Side-chain changes in a minibinder for a PqqA binding protein

The starting design was an 89-residue minibinder that laid its first and fourth helices against a loop-rich patch of its target, a PqqA binding protein from Gammaproteobacteria. Every structure here was predicted by computer, and every effect was calculated from the modelled interface rather than measured.

Target sequence: MNTESIPALSPLFRFQWEEAQQCHVVLYPEGMVKLSPSAGEIMKQVNGEANVATIIQTLSELFDGADVGDDVMAFIKEAEGNGWIQLK

Starting binder sequence: SMSFFDAVRLLQTALRNGDPKAVELIKIVIEKFKIAYGEEEGGEEVLAEVLELQRLIENGDPDAPELFAELAEKLWELFEAKKERRRRQ

The predicted pose of the binder on its target:
Amino acid sequence: MNTESIPALSPLFRFQWEEAQQCHVVLYPEGMVKLSPSAGEIMKQVNGEANVATIIQTLSELFDGADVGDDVMAFIKEAEGNGWIQLK
Amino acid sequence: SMSFFDAVRLLQTALRNGDPKAVELIKIVIEKFKIAYGEEEGGEEVLAEVLELQRLIENGDPDAPELFAELAEKLWELFEAKKERRRRQ
Repeated sequence: MNTESIPALSPLFRFQWEEAQQCHVVLYPEGMVKLSPSAGEIMKQVNGEANVATIIQTLSELFDGADVGDDVMAFIKEAEGNGWIQLK
Repeated sequence: SMSFFDAVRLLQTALRNGDPKAVELIKIVIEKFKIAYGEEEGGEEVLAEVLELQRLIENGDPDAPELFAELAEKLWELFEAKKERRRRQ
């Protein structure tokens, strides 16, 4: 995976805030996966348009210049391995 | 044995990767779909589309991932409708 890849949510999965759990979740029929706060913030940037480099820059700006590149890339790799997202 | 939605999830991955296991996985999805949704309202119409997806996969048709995406939305609809029906019982 390189930072020019464009992640998008896979068709079988949905991403949303789950009020009862007070966290973001990845949903599929009959299943739910709770996301950490950081994973939830990364997934909020996944829209099928922004590449990974843009997502990293956006999150770095949101967190006052924090160096988030390794965390974002690790999560994107995990999410792709779980089938939650596809890379274009 | 795997659940229906586990089989559908594996099929999604196989289609994305161009993995020839999609041919085997679609057969499993069809079998489990009939058990899970064959008697639900709208189930026969969705089954017809699942069978069309099988045809596309077996023929190596590049349109298979797009039909899968459409089916994923219909599977969500069937899941929600079945959940609502069971809630009323």

On binder helix 1, F5, V8 and R9 rested against the target's loops, while Q12 and R16 made polar contacts. On helix 4, A69 and A72 lay against target P11, E73 formed a salt bridge with target R14, and W76 and F79 met target P29. Each trial mutated the best binder so far, called the parent sequence, and mutations were kept only if the variant ranked higher.

Trial 1 made F79->P in helix 4, replacing a ring that leaned on target P29. The predicted effect was negative. Proline held no steady contact and the binder shifted, losing its salt bridge to target E80. Proline lacks a backbone NH and probably distorted the helix.

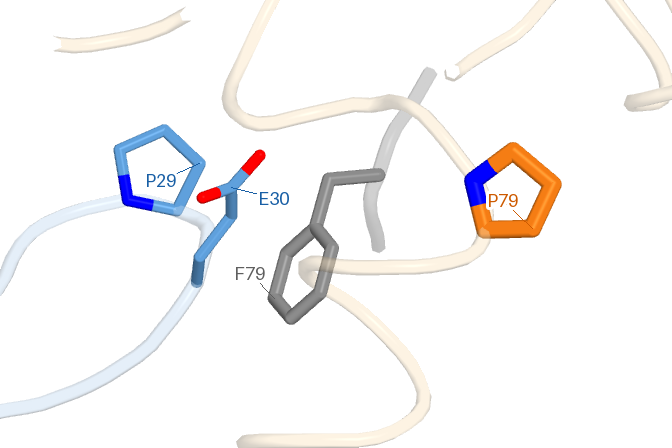
F79->P near target P29 and E30, with the old side chain in gray, the new one in orange and target residues in blue. These views use one predicted model apiece and draw its polar contacts as dashes; the text goes by what most predictions agree on, which may be fewer bonds.

Trial 2 combined V8->F and R16->Q in helix 1. The valine had touched target L12, and the arginine had paired with target E80 while lying against Q86. This variant ranked lower. Phenylalanine still met target L12, and glutamine traded the salt bridge for a hydrogen bond to target S10. Either the added bulk or the lost charge could have been responsible.

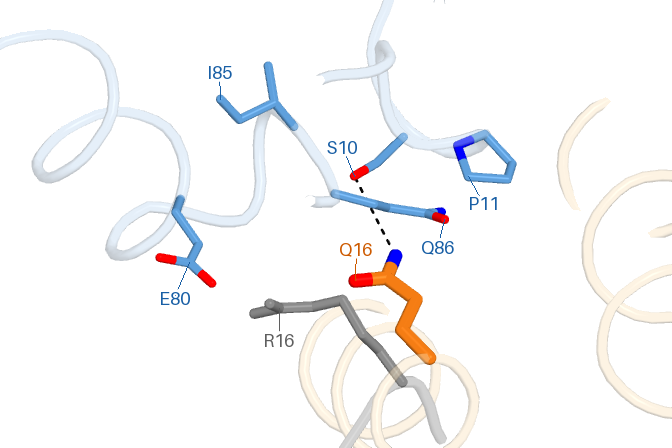
R16->Q with target S10, E80 and Q86.

Trial 3 returned to the ring beside target P29 with F79->W. Predicted binding was essentially unchanged, so the parent sequence stayed. Tryptophan reached target E30 as well as P29, but binder F5 let go of E30. The larger ring seems to have rearranged contacts for no net gain.

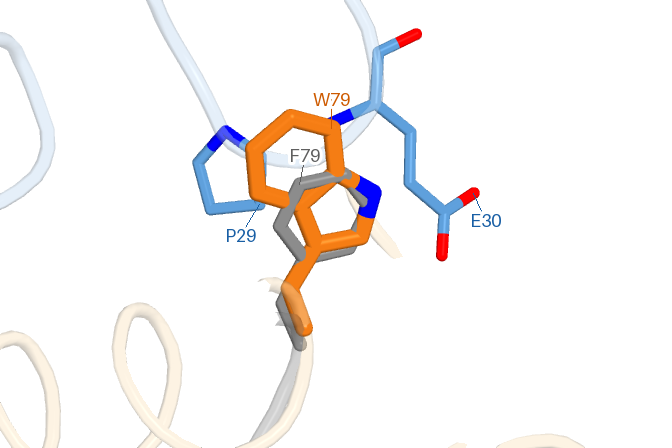
F79->W beside target P29 and E30.

In trial 4, W76->Q replaced a helix 4 tryptophan that hydrogen-bonded to the backbone of target L12 and nestled among target R14, L27, Y28 and P29. Predicted binding was sharply reduced, and the binder could not be placed reliably. Glutamine can donate a hydrogen bond, but presumably could not stand in for the broad ring.

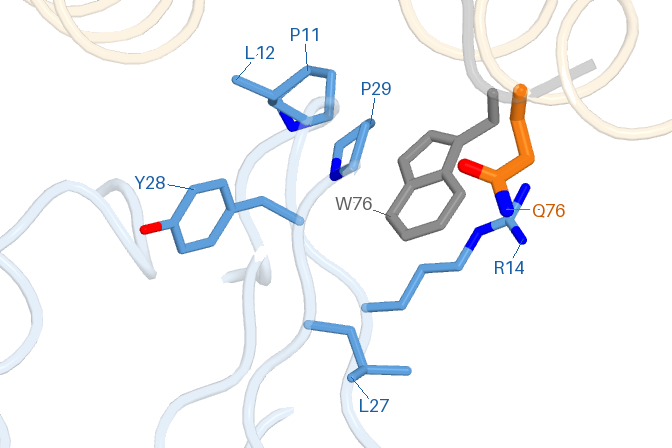
W76->Q, overlaid on the parent's pose, among target L12, R14, L27, Y28 and P29.

Trial 5 put a small polar residue in the same niche with W76->S. It ranked far lower, again without a trustworthy pose. Serine would likely leave most of the tryptophan's space empty.

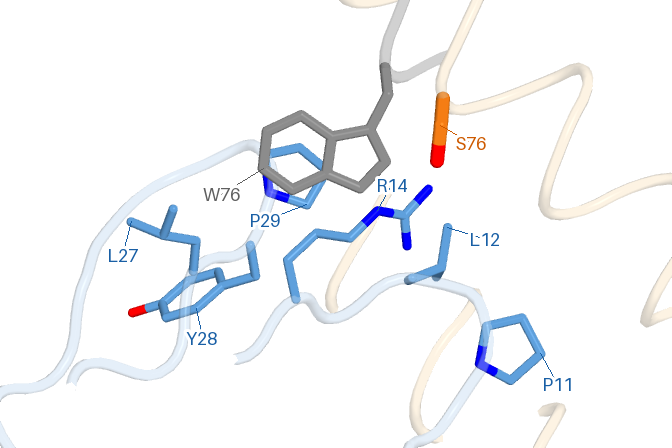
W76->S with target L12, R14, L27, Y28 and P29.

Trial 6 paired R9->Y in helix 1 with A72->Y in helix 4, where the old residues touched target F13 and P11, respectively. The pair underperformed in silico. Both tyrosines met target L12, with binder Y72 bonding to its backbone, while binder V8 and Q12 lost their hold on it. The new rings may have displaced useful contacts, though neither can be blamed alone.

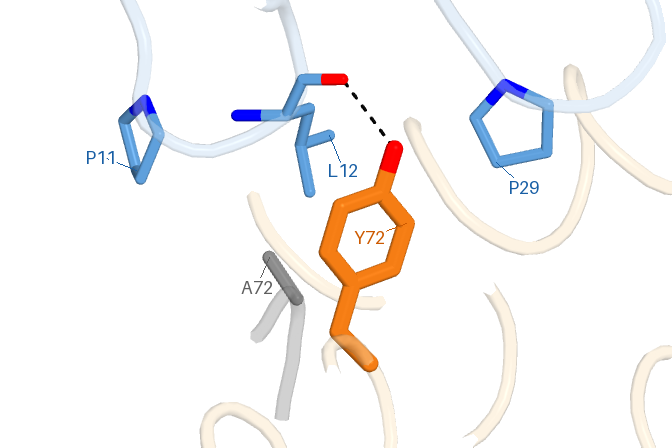
A72->Y near target P11, L12 and P29.

Trial 7 made Q12->L and W76->Y, changing two residues that hydrogen-bonded to the backbone of target L12. The combination was computed to be unfavorable. Its pose was too uncertain for contacts to be read, so a weaker grip on that backbone is only a possible explanation.

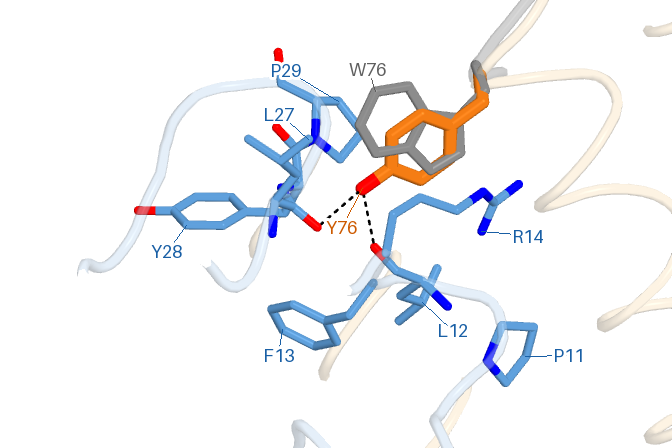
W76->Y amid target L12, F13, R14, Y28 and P29.

Trial 8 tested Q12->L alone, removing just the helix 1 bond to that backbone. It ranked about level with the parent sequence and was not kept. The leucine only grazed target S10, F13 and G83, while binder R16 switched from target E80 to the backbone of I85. The glutamine's bond appeared dispensable, which casts suspicion on W76->Y in the previous trial.

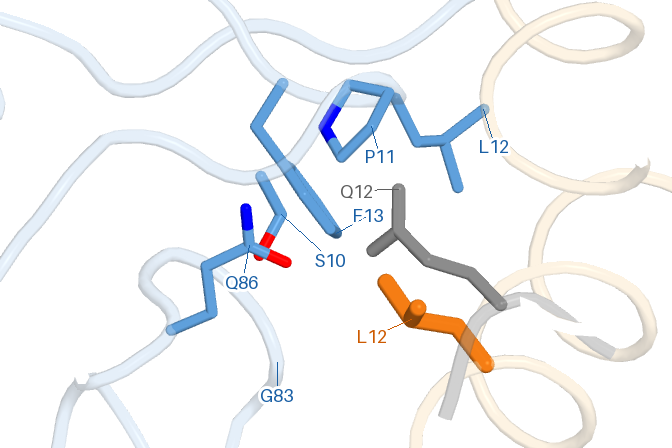
Q12->L with target S10, L12, F13 and G83.

Trial 9 made F79->H at the contact with target P29. Predicted binding improved, and the variant became the parent sequence. Histidine stayed against the proline and added a hydrogen bond to its backbone. A compact ring with a polar nitrogen probably suits this loop because it can do both, whereas phenylalanine and tryptophan had only packed there.

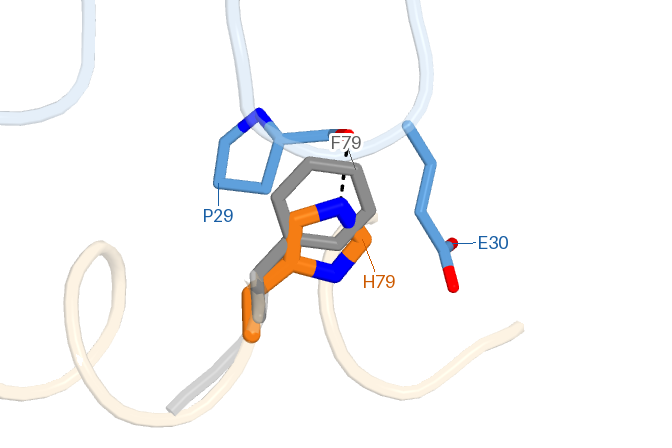
F79->H beside target P29 and E30.

Trial 10 introduced R16->F. In the new parent sequence, this arginine lay against target Q86 without the earlier salt bridge. The predicted effect was positive, and F16 was carried forward with H79. The ring touched both P11 and Q86 on the target, and binder Q12 settled against target S10. Aromatic rings pack well against proline, which may have been worth more than an unpaired charge.

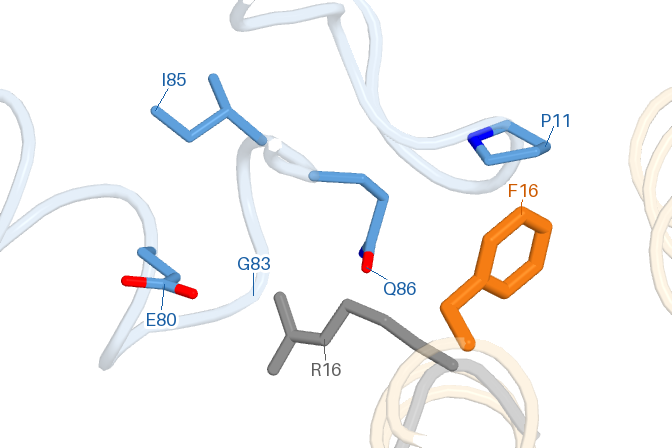
R16->F with target P11, E80 and Q86.

Trial 11 combined S3->F with A72->L. The serine, in a binder loop, had hydrogen-bonded to target E30, and the alanine had sat against target P11. The variant underperformed badly in silico. Phenylalanine found no lasting partner, leucine spread onto target L12, and binder F16 lost target P11. Crowding at position 72 is a plausible cause, although the two mutations were not separated.

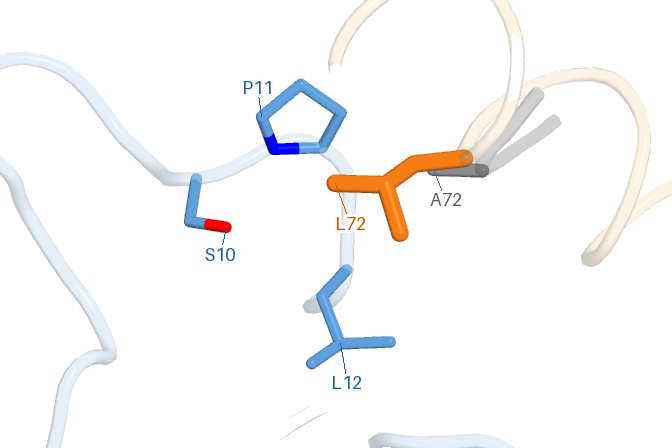
A72->L near target S10, P11 and L12.

In trial 12, F68->W enlarged a helix 4 ring that touched target P11. Predicted binding was reduced. Tryptophan kept the same partner and binder Q12 gained packing against target L12, so the contacts do not explain the drop.

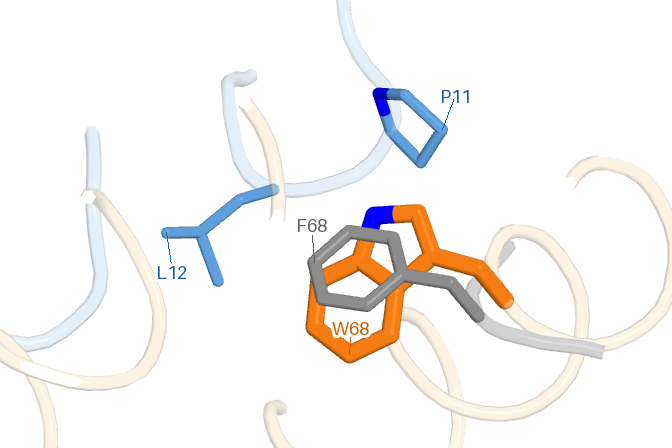
F68->W beside target P11 and L12.

Trial 13 changed only the serine bonded to target E30, with S3->H. The predicted effect was roughly neutral, and the parent sequence was retained. Histidine made no persistent contact, suggesting that the serine's bond contributed little.

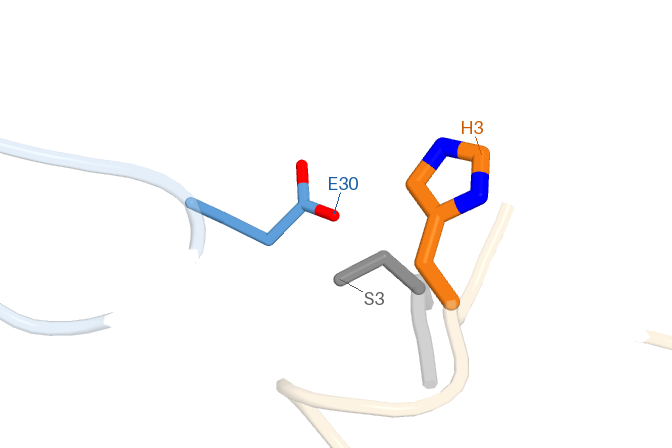
S3->H and target E30.

Trial 14 made F16->R and A72->M. Both old residues touched target P11, and the phenylalanine also met target Q86. The result was computed to be strongly unfavorable. Arginine kept Q86 and bonded to the backbone of target L87 but left P11, while methionine extended to target L12. Undoing the gain of trial 10 probably cost something, and bulk at position 72 may have added to it.

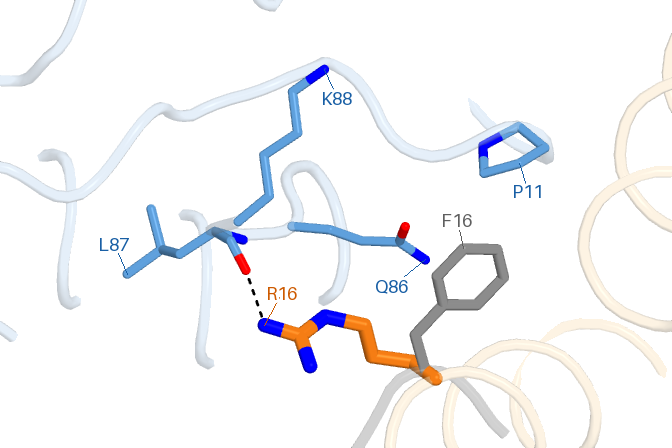
F16->R with target P11, Q86 and L87.

Trial 15 applied W76->Y alone to the tryptophan lodged between the target's L12 and P29 loops. It ranked far below the parent sequence. Tyrosine still touched target R14, Y28 and P29, but lost L27 and the backbone bond to L12. An aromatic ring was apparently not enough without tryptophan's size and well-placed NH.

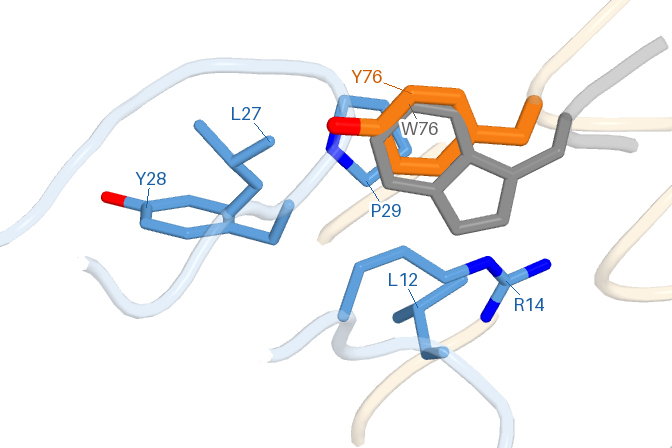
W76->Y among target L12, R14, L27, Y28 and P29.

Trial 16 coupled the same W76->Y with V8->M, at the valine touching target L12. Predicted binding was reduced, though less severely. Methionine kept that contact, and this time tyrosine bonded to the backbones of target L12 and L27, while binder S3 and F5 lost target E30. Methionine may have helped the tyrosine settle, but the new bonds did not restore the parent's standing.

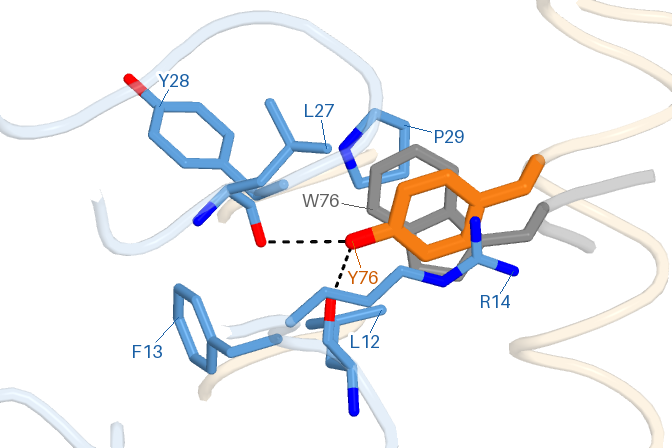
W76->Y with target L12, F13, R14, L27, Y28 and P29.

Trial 17 brought together S3->R and A72->Y, at residues that contacted target E30 and P11, respectively. The predicted effect was strongly negative. Arginine merely brushed E30. As in trial 6, tyrosine left P11 for target L12 and P29, and here binder F5 and V8 both lost L12. The large ring likely competed with helix 1 for that leucine, though the arginine may also have mattered.

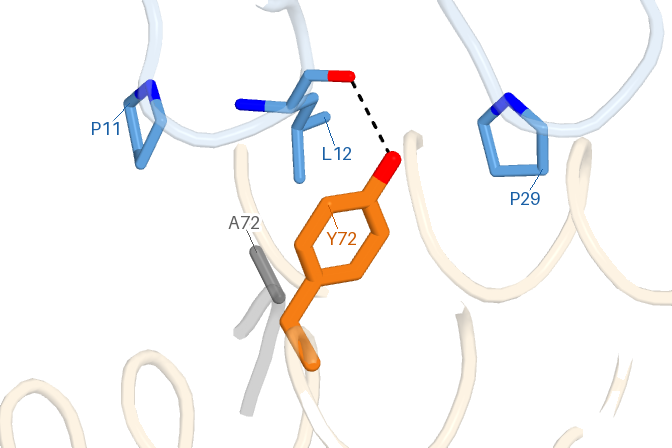
A72->Y beside target P11, L12 and P29.

Trial 18 made R9->L and T13->M in helix 1. The arginine had lain against target L12 and F13 and bonded to the backbone of N82, while the threonine had no regular partner. The pair outperformed the parent sequence in silico and was kept. Leucine preserved the packing without the hydrogen bond, and methionine reached target G83. Glycine leaves room for a flexible side chain to approach, so broader nonpolar coverage may explain the gain, but neither mutation was tested alone.

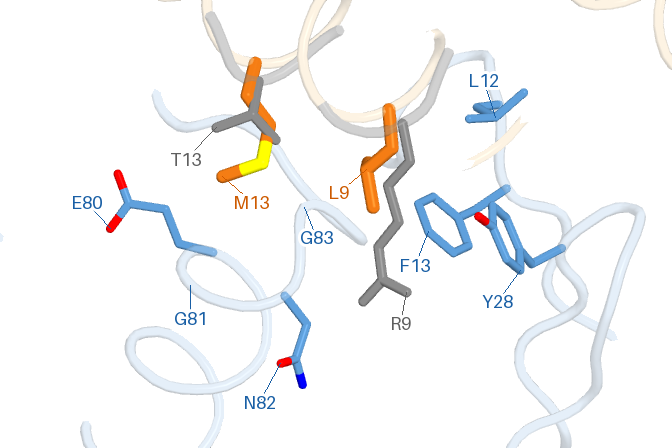
R9->L and T13->M with target L12, F13, N82 and G83.

That variant was the best overall. Carrying R9->L, T13->M, R16->F and F79->H, it ranked far higher than the start and had a confidently predicted interface.

Final binder sequence: SMSFFDAVLLLQMALFNGDPKAVELIKIVIEKFKIAYGEEEGGEEVLAEVLELQRLIENGDPDAPELFAELAEKLWELHEAKKERRRRQ

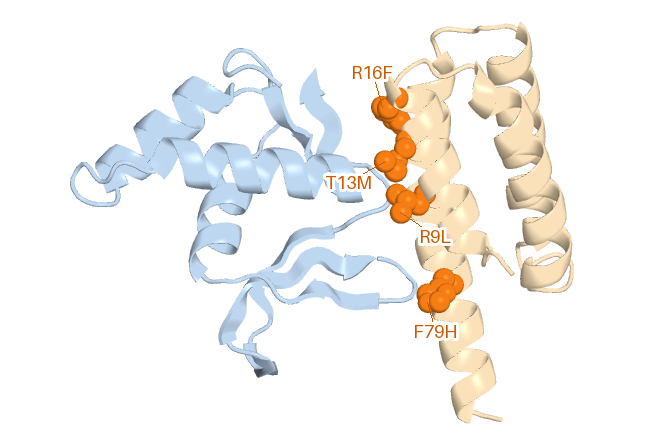
The whole final complex, with the target in pale blue, the binder in pale orange and side chains that differ from the start as orange spheres.

Against this target, the predictions favor tryptophan at binder position 76 above all, filling the space by target R14, L27, Y28 and P29 and bonding to the L12 backbone. They favor histidine at 79, which both packs and hydrogen-bonds at target P29, and phenylalanine at 16 against target P11 and Q86. Leucine at 9 and methionine at 13 are favored as a pair, covering target L12, F13 and G83. The hydrogen bonds from binder positions 3 and 12 appear less important, and the salt bridge from binder E73 persisted but was never tested.

The predictions argue against glutamine, serine or even tyrosine at binder position 76, proline at 79 and tryptophan at 68. They also lean toward keeping a small alanine at 72 against target P11, since every variant with a larger residue there ranked lower, although each carried a second mutation.